# Nanobody variants against a Flavobacteriaceae sorting domain protein

The target was a secretion system C-terminal sorting domain-containing protein from Flavobacteriaceae.

Target sequence: MLGGSTAFAQSGLRYNNEPRYANQNIEGLSIYPNPAVSNGKLYIESTKNEPKEVELYNVVGKKVFTTTVNNRELNLPYSVNAGIYIMKIKESNATATRKIVVK

Starting nanobody, numbered sequentially along the chain: EVQLVESGGGVVQPGRSLRLSCAASGFTISDSDMHWVRQAPGKGLEWIGNIMSDGDIFYNPSLKSLVTISRDDSTNTLYLQMNSLRAEDTAIYYCARLNVDDEDDDDYDITISWGKGTLVTVSS

Predicted structure:
């Protein structure tokens, strides 16, 4: 039985009042389109525009997709259905977490 | 302190309908993205759908024709209407709050809170 358990904190989600690492943000991060389209393309840009490791989690904490983005382009597979997802992005030593809506 | 309390579960015959409620306290329900999730016996969690703070509603495509999500802001309550229930819909049903807080200068906080769930058993 789930009731505010820590089981979901490991998917890139945080409980309220958890520490933040402001120096770990990816400067100039832009992810579009949002909403995205299933089996469509996303573009992930940043000031440094370096290769990015991207993980996508569904709201229940399962990783549904992972890739390395070298040319700002990310193709969403059909397995990523409509819904809300949490994207974790790592660029060099910086990380970011973003809500992504898929239609 | 955020609390989510699901109710309305029970034993129901196949083909019948059931409406689940999720009473929220400690926050205004229309300020968050609210979700329904279920877990069938021996299975992982399955996302059912959500209603976003702006009112947009998304459903798991495999369940879209069977469920309707709604929200009553005056009672701070989230609802899940389920129709044409089948044995495979037997599960514990949870509501969840996904909150995005960007109050800090350059950081997103994404948090999720879960209810304790309500059991739905579909049995002939």
């Amino acid at each position: 039985m789930l009731g505010g358990s820590t089981a979901f904190a490991q998917s890139g989600l945080r409980y309220n009042n958890e520490p933040r690492y402001a120096n770990q943000n990816i400067e100039g991060l832009s992810i579009y389109p949002n909403p995205a389209v299933s089996n469509g393309k996303l573009y992930i840009e940043s000031t440094k525009n370096e290769p990015k490791e991207v993980e996508l989690y569904n709201v229940v904490g399962k990783k549904v997709f992972t890739t390395t983005v070298n040319n700002r382009e990310l193709n969403l597979p059909y397995s990523v259905n409509a819904g809300i997802y949490i994207m974790k992005i790592k660029e060099s030593n910086a990380t970011a977490t973003r809500k992504i809506v898929v239609k | 302190e955020v609390q989510l309390v699901e109710s309305g579960g029970g034993v129901v015959q196949p083909g019948r309908s059931l409406r689940l409620s999720c009473a929220a306290s400690g926050f205004t329900i229309s300020d968050s993205d609210m979700h329904w999730v279920r877990q069938a016996p021996g299975k992982g969690l399955e996302w059912i759908g959500n209603i976003m703070s702006d009112g947009d509603i998304f459903y798991n495509p495999s369940l879209k024709s069977l469920v309707t999500i709604s929200r009553d802001d005056s009672t701070n309550t989230l609802y899940l209407q389920m129709n044409s229930l089948r044995a495979e819909d037997t599960a514990i049903y949870y509501c969840a709050r996904l909150n995005v807080d960007d109050e800090d200068d350059d950081d997103y906080d994404i948090t999720i809170s879960w209810g304790k769930g309500t059991l739905v058993t579909v049995s002939s």

All structures were generated by a model, and the effects on binding were predicted from them rather than measured.

## The CDR3 loop

The first variant combined I110V and T111I in the binder's CDR3, and it ranked lower than its parent, the starting design. Ile110 had rested against target Ile86, Thr97 and Arg98, whereas the shorter valine reached only Ile86. Position 111 touched target Asn16 with either side chain. Lost packing at 110 seemed the likelier cause, though the edits were not separated.

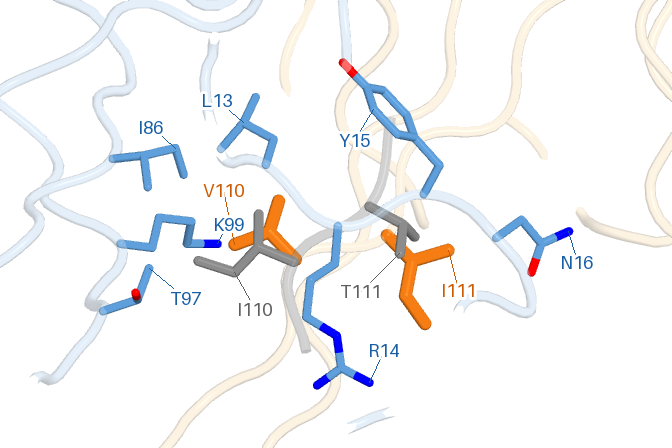
I110V and T111I near target Asn16, Ile86 and Thr97, with old side chains in gray, new ones in orange and target residues in blue. Throughout, dashed lines are the polar contacts of just the one model drawn; the text counts only contacts that most of the models share.

With L98W, at the base of CDR3, predicted affinity fell. The leucine had only grazed target Val59, Ile84, Ile86 and Lys99. The tryptophan variant could not be placed reliably, so crowding by the large ring remained a guess.

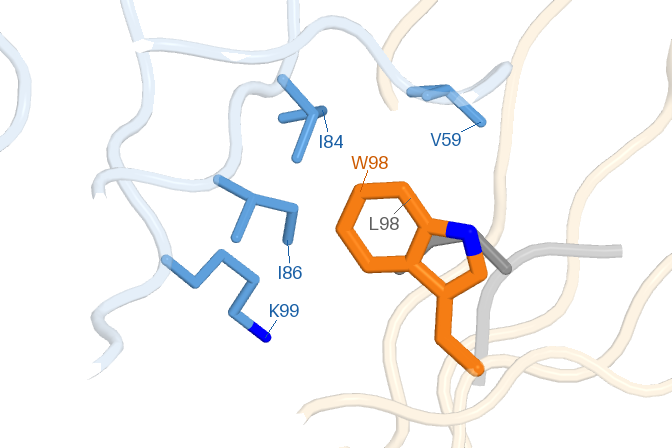
L98W beside target Val59, Ile84, Ile86 and Lys99.

The CDR3 pair Y108W and D109Y left the ranking about level, and the parent was retained. Tryptophan lay against target Arg98 as tyrosine had. Tyr109 found no lasting partner in place of the aspartate's salt bridges to target Arg14 and Arg20, the pose shifted, and binder Ile110 left target Arg98. The contacts did not explain why these losses cost so little.

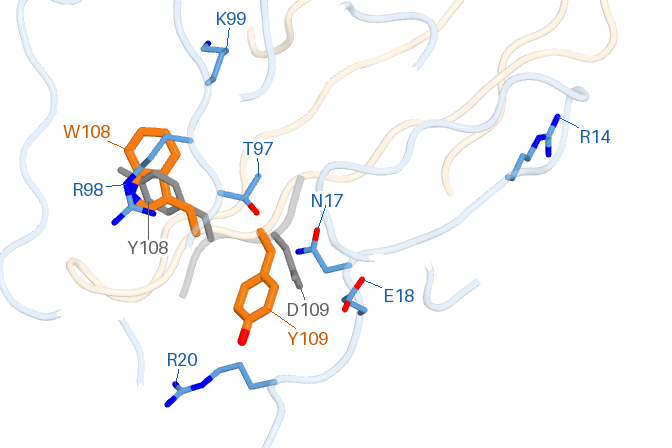
Y108W and D109Y with target Arg14, Arg20 and Arg98.

Y108Q alone raised predicted affinity, and this variant became the parent. Gln108 still leaned on target Arg98, but added a hydrogen bond to the backbone of target Lys99 and a backbone-to-backbone bond with Thr97. Binder Ile112 also paired its backbone with target Arg14, and binder Trp114 met target Tyr15, while framework Leu45 left target Phe8. A slimmer, polar side chain may have let CDR3 settle along the target strand.

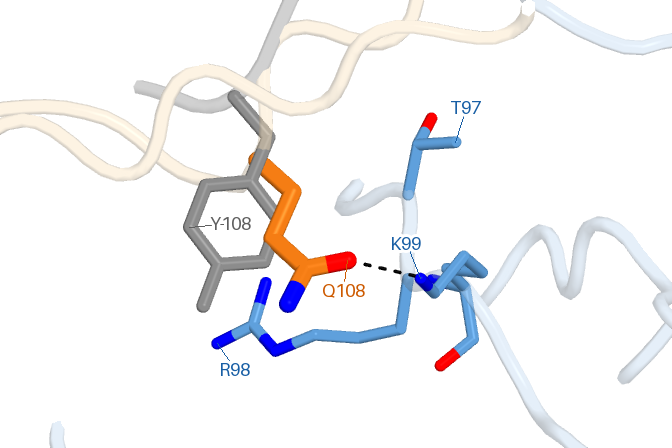
Y108Q alongside target Thr97, Arg98 and Lys99.

## CDR1, CDR2 and the neighbouring CDR3 contacts

Together, the CDR1 edits D33W and H35Y had a strongly negative predicted effect. In the parent, Asp33 formed a salt bridge with target Lys99 and touched Ile84, while His35 sat against target Val59 and Ile84. The variant gave no trustworthy pose. Removing the charge and enlarging both side chains were plausible causes.

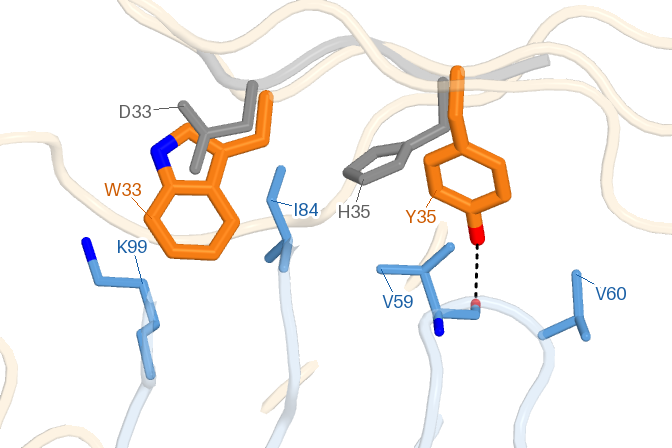
D33W and H35Y near target Val59, Ile84 and Lys99.

D106Y, in CDR3, left predicted affinity essentially unchanged and was not adopted. The aspartate had only brushed target Arg20 and Asn25, and the tyrosine lay on the target loop at Glu27 and Gly28. That added packing brought no evident advantage in this parent.

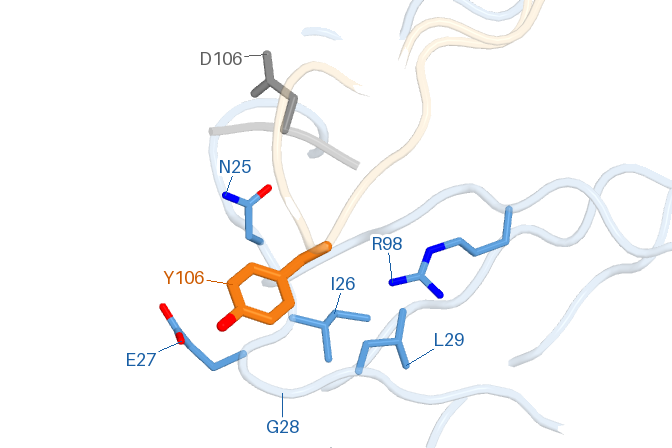
D106Y near target Asn25, Glu27 and Gly28, with the old binder overlaid on the new pose.

The CDR3 variant T111A was inferior by the score. Alanine kept the threonine's contact with target Arg14, and binder Asp106 even picked up contacts with target Glu27 and Gly28. The smaller side chain might have covered the arginine less well, but the contacts offered no clear explanation.

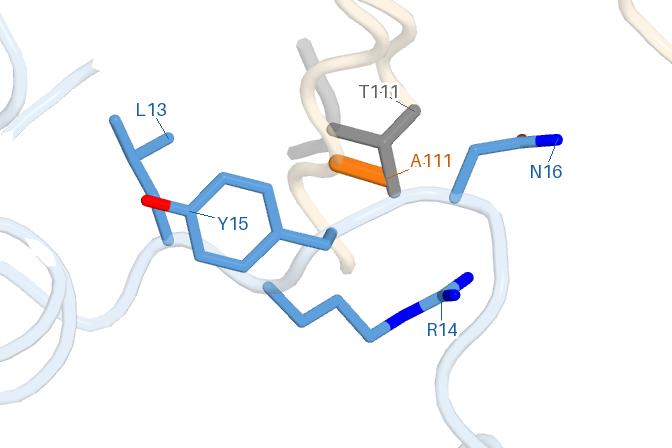
T111A beside target Leu13, Arg14, Tyr15 and Asn16.

Predicted affinity fell with D109Q in CDR3. Asp109 had formed a salt bridge with target Arg14 and touched Arg20, while neutral glutamine merely rested on Arg14. Nearby, binder Gln108 lost its backbone bond to target Thr97, and binder Asp107 and Thr111 left target Ala96 and Arg14, respectively. The acid probably helped seat the loop, although the level result with Y108W and D109Y showed that it was not always required.

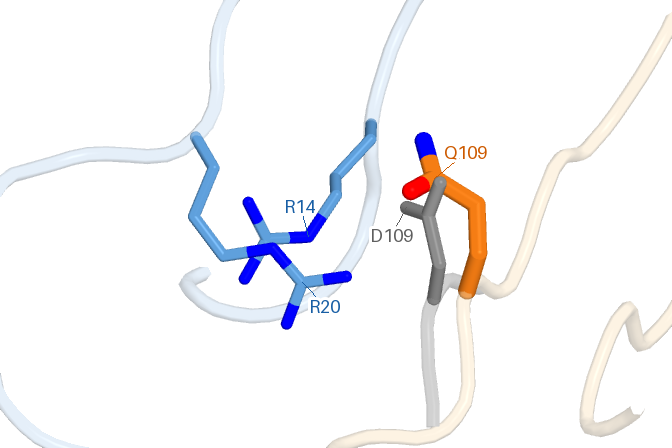
D109Q with target Arg14 and Arg20.

A variant carrying F58I in CDR2 and L98V in CDR3 ranked far lower. Phe58 had covered target Gly83, Val101 and Lys103, but isoleucine touched only Ala82. Val98 and binder Ile112 settled on target Val59 in a shifted pose, while binder Trp47, Met52 and Ile110 each lost hydrophobic packing. The penalty may have reflected this wider rearrangement, which could not be assigned to either edit.

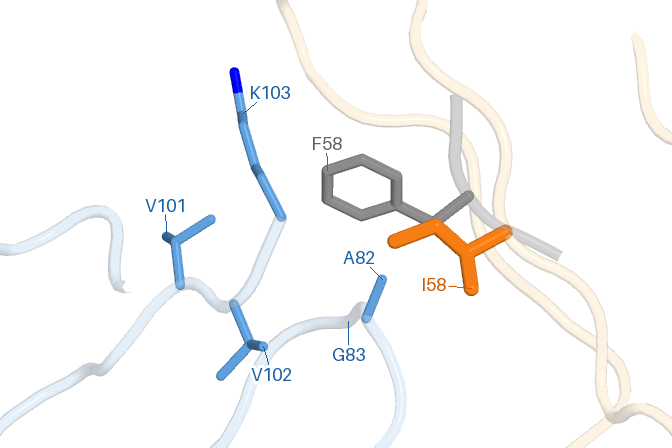
F58I near target Ala82, Gly83, Val101 and Lys103.

For D33E in CDR1, the predicted effect was negative. Glutamate preserved both the salt bridge to target Lys99 and the contact with Ile84. Elsewhere, binder Met52, Asp109 and Ile110 lost packing on target Val101, Arg20 and Thr97, respectively, though binder Leu45 and Asp105 gained contacts. The extra methylene may have kept the charge pair at the expense of the surrounding fit.

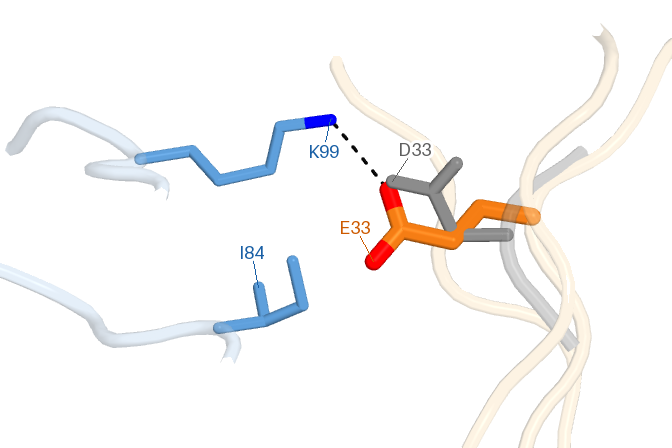
D33E beside target Ile84 and Lys99.

## The middle of CDR3 and the target loop

E103V combined with D106Y was superior by the score, and both edits were carried forward. Glu103 had lacked a stable partner, whereas valine lay against target Arg20. Tyr106 spread over target Glu27, Gly28 and Leu29 and made a backbone hydrogen bond to Arg98, and binder Asp104 gained a hydrogen bond to target Asn25. Since D106Y alone had been neutral, the gain appeared to need Val103, either by itself or in cooperation with the tyrosine.

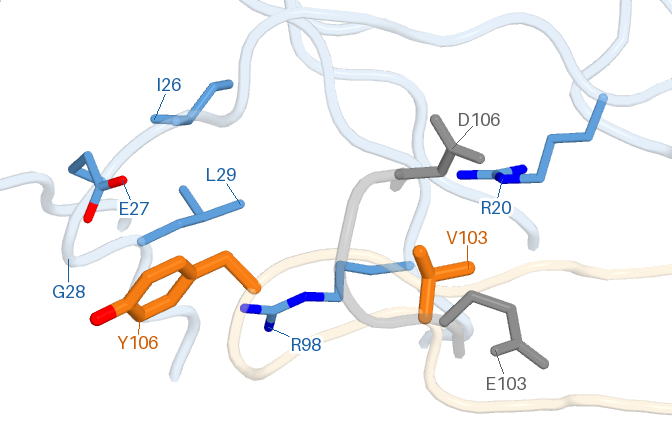
E103V and D106Y with target Arg20, Glu27, Gly28, Leu29 and Arg98, with the old binder overlaid on the new pose.

With V100P and D107E, predicted affinity fell sharply. Proline kept little of the valine's contact with target Lys99. Asp107 had formed a salt bridge with target Arg20, touched Ala96 and bonded to the Thr97 backbone, but glutamate only skimmed target Asn25. Binder Asp104, Tyr106 and Gln108 lost contacts too. The longer acid, the constrained proline backbone or both could have distorted the loop.

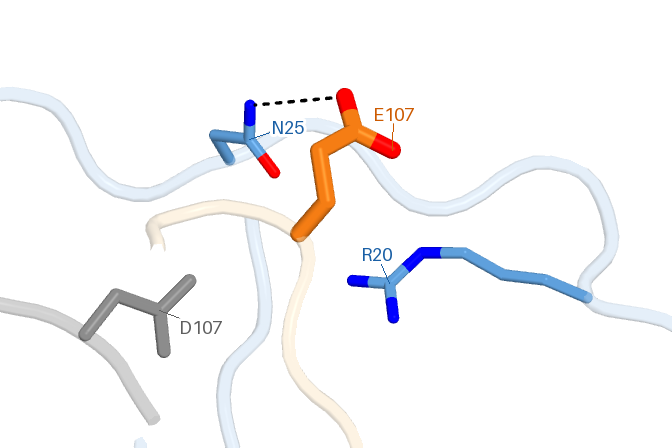
D107E near target Arg20 and Asn25, with the old binder overlaid on the new pose.

Y106R ranked lower than the parent. Arginine formed a salt bridge with target Glu27 and kept the backbone bond to Arg98, but gave up the ring's packing on Gly28 and Leu29. Binder Asp109 also lost its salt bridge to target Arg20. In this parent, broad coverage of the target loop seemed worth more than a new charge pair.

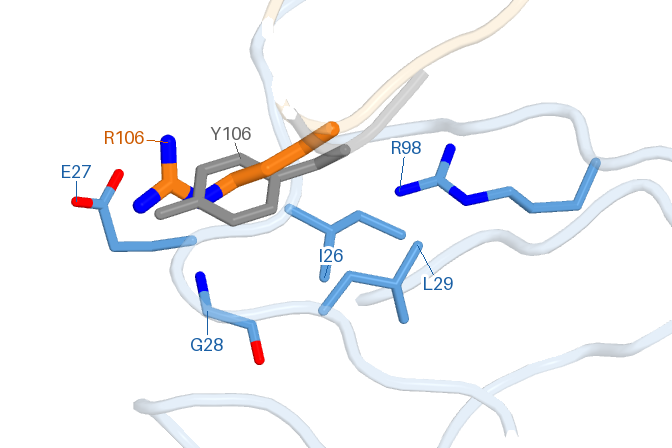
Y106R against target Glu27, Gly28, Leu29 and Arg98.

## Contacts across the three CDRs

The predicted effect of H35W in CDR1 with I112L in CDR3 was strongly negative. Tryptophan touched target Val59 and Ile84 just as histidine had. Ile112 had packed against target Phe8 and Leu13 and paired with the Arg14 backbone, whereas leucine made only glancing contact with target Gly12 and Val59. The visible loss lay at 112, where a β-branched residue may favor an extended backbone, but bulk at 35 could also have contributed.

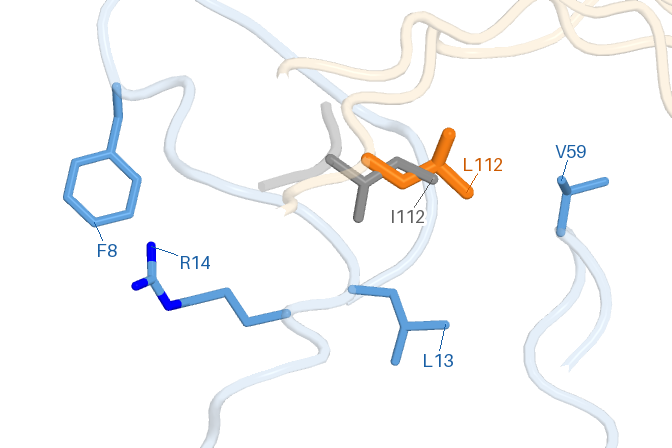
I112L among target Phe8, Leu13, Arg14 and Val59.

With F58L in CDR2 and D104N in CDR3, predicted affinity rose, and the variant became the parent. Leucine kept the contact with target Gly83 but not those with Val101 and Lys103. Asparagine hydrogen-bonded to target Asn25 as aspartate had. These contacts did not account for the gain, though removing a charge from a very acidic loop might have eased repulsion within it.

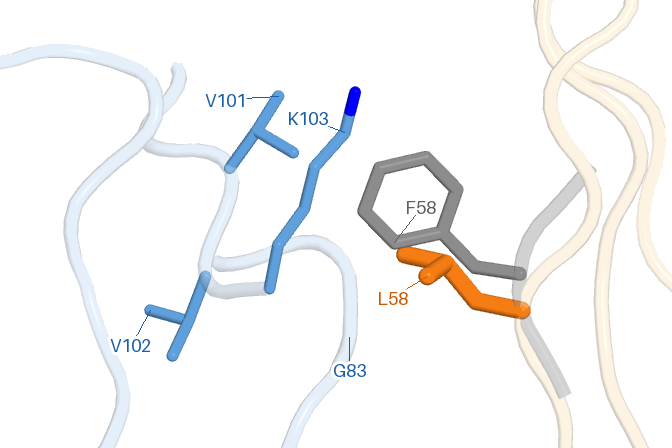
F58L near target Gly83, Val101 and Lys103.

## CDR3 along the target's arginines and strand

D107S was inferior by the score. Serine still touched target Ala96 and bonded to the Thr97 backbone, but lost the salt bridge to Arg20 and the hydrogen bond to Asn23. Binder Asp109 also let go of target Arg20, and binder Ile110 left target Leu13. The carboxylate at 107 probably helped position the arginine for both aspartates.

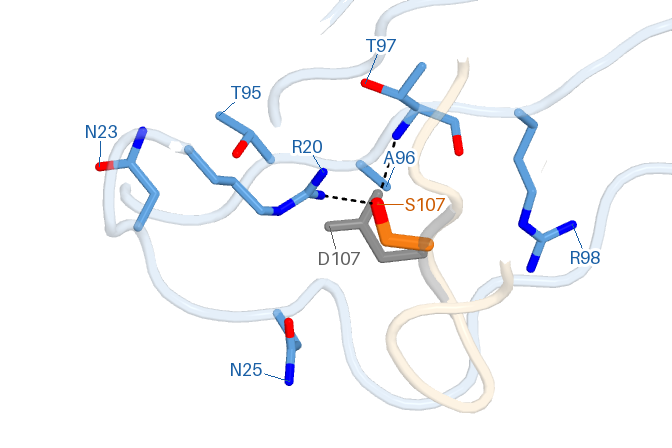
D107S with target Arg20, Asn23, Ala96 and Thr97.

The pair D107Y and D109W ranked far lower. Tyrosine lay on target Asn25 and tryptophan on target Arg20, and the aspartates' salt bridges to Arg14 and Arg20 were gone. Binder Gln108 and Ile110 lost their backbone bonds to target Thr97 and Arg14. Aromatic packing was apparently a poor replacement for this polar network.

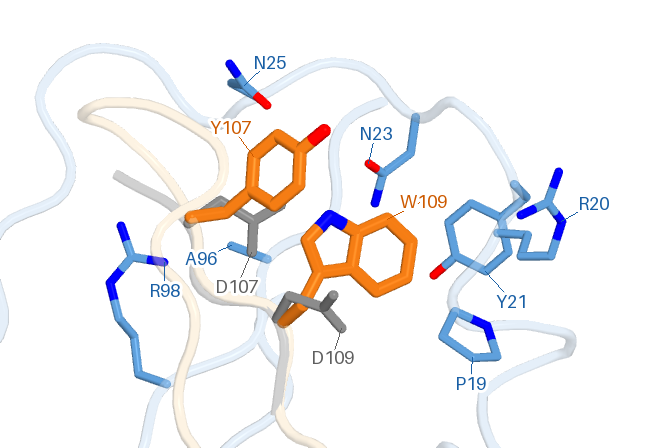
D107Y and D109W near target Arg20, Asn23, Asn25 and Ala96.

N104H together with D107L brought a large fall in predicted affinity. Histidine lost the hydrogen bond to target Asn25 and found no steady alternative. Leucine, whose side chain cannot make the aspartate's polar bonds, hardly reached target Asn25 and Arg98. Binder Ile110 and Thr111 also lost contacts around target Leu13 and Arg14. This fitted an anchoring role for Asp107, although the share due to His104 was unknown.

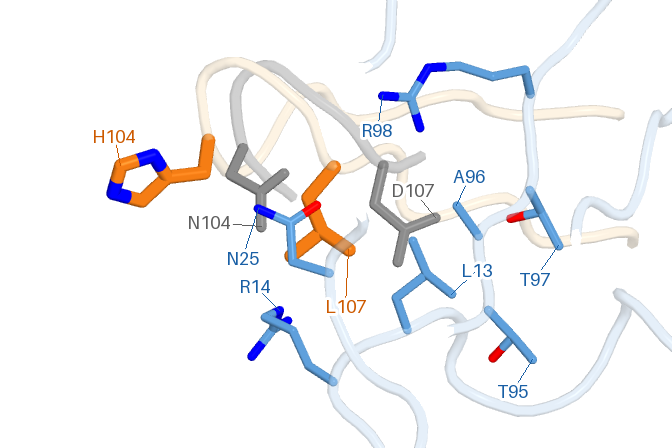
N104H and D107L with target Arg14, Asn25, Ala96, Thr97 and Arg98.

For Q108D with S113T, the predicted effect was negative. Asp108 kept the glutamine's contacts and added a salt bridge to target Arg98, while position 113 stayed at the fringe of target Asn16. Binder Trp114 gained packing on target Phe8, but binder Tyr106 lost its backbone bond to target Arg98. That loss, or another acid in the loop, may have outweighed the gains, but the contacts did not settle it.

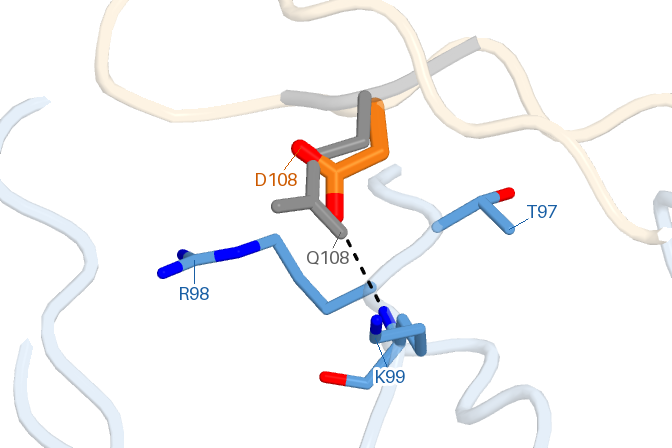
Q108D alongside target Thr97, Arg98 and Lys99.

## The whole interface

The best design carried F58L, E103V, D104N, D106Y and Y108Q. It ranked far higher than the starting nanobody, and its interface was predicted with confidence.

Final sequence: EVQLVESGGGVVQPGRSLRLSCAASGFTISDSDMHWVRQAPGKGLEWIGNIMSDGDILYNPSLKSLVTISRDDSTNTLYLQMNSLRAEDTAIYYCARLNVDDVNDYDQDITISWGKGTLVTVSS

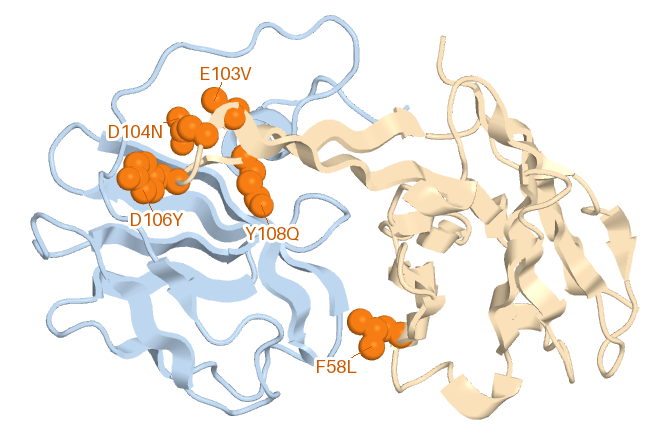
The final complex, with the target in pale blue, the binder in pale orange and side chains that differ from the start as orange spheres.

The predictions favored a CDR3 that paired its backbone with target Thr97 and Arg14 and presented short acids to the nearby arginines. Binder Asp107 engaged target Arg20, and every variant that replaced it ranked lower. Binder Asp109 bridged target Arg14 and Arg20, with less uniform evidence for its importance. Between them, glutamine was preferred at 108. Variants that kept the β-branched Ile110, Thr111 and Ile112 fared better than those that changed them. Toward the target loop, the favored combination was Val103, a hydrogen-bonding residue at 104 and a broad tyrosine ring at 106.

Outside CDR3, the favored binder kept the short Asp33 opposite target Lys99 and covered the target's hydrophobic Val59, Val60 and Ile84 with His35, Val37, Leu45 and Met52. Leucine suited binder position 58, at least in company with Asn104. The predictions argued against variants with larger aromatics at binder positions 33, 35 or 98, or proline at 100, though most of these were tested only in pairs. They also gave no reward for new salt bridges that came at the cost of existing packing or backbone hydrogen bonds.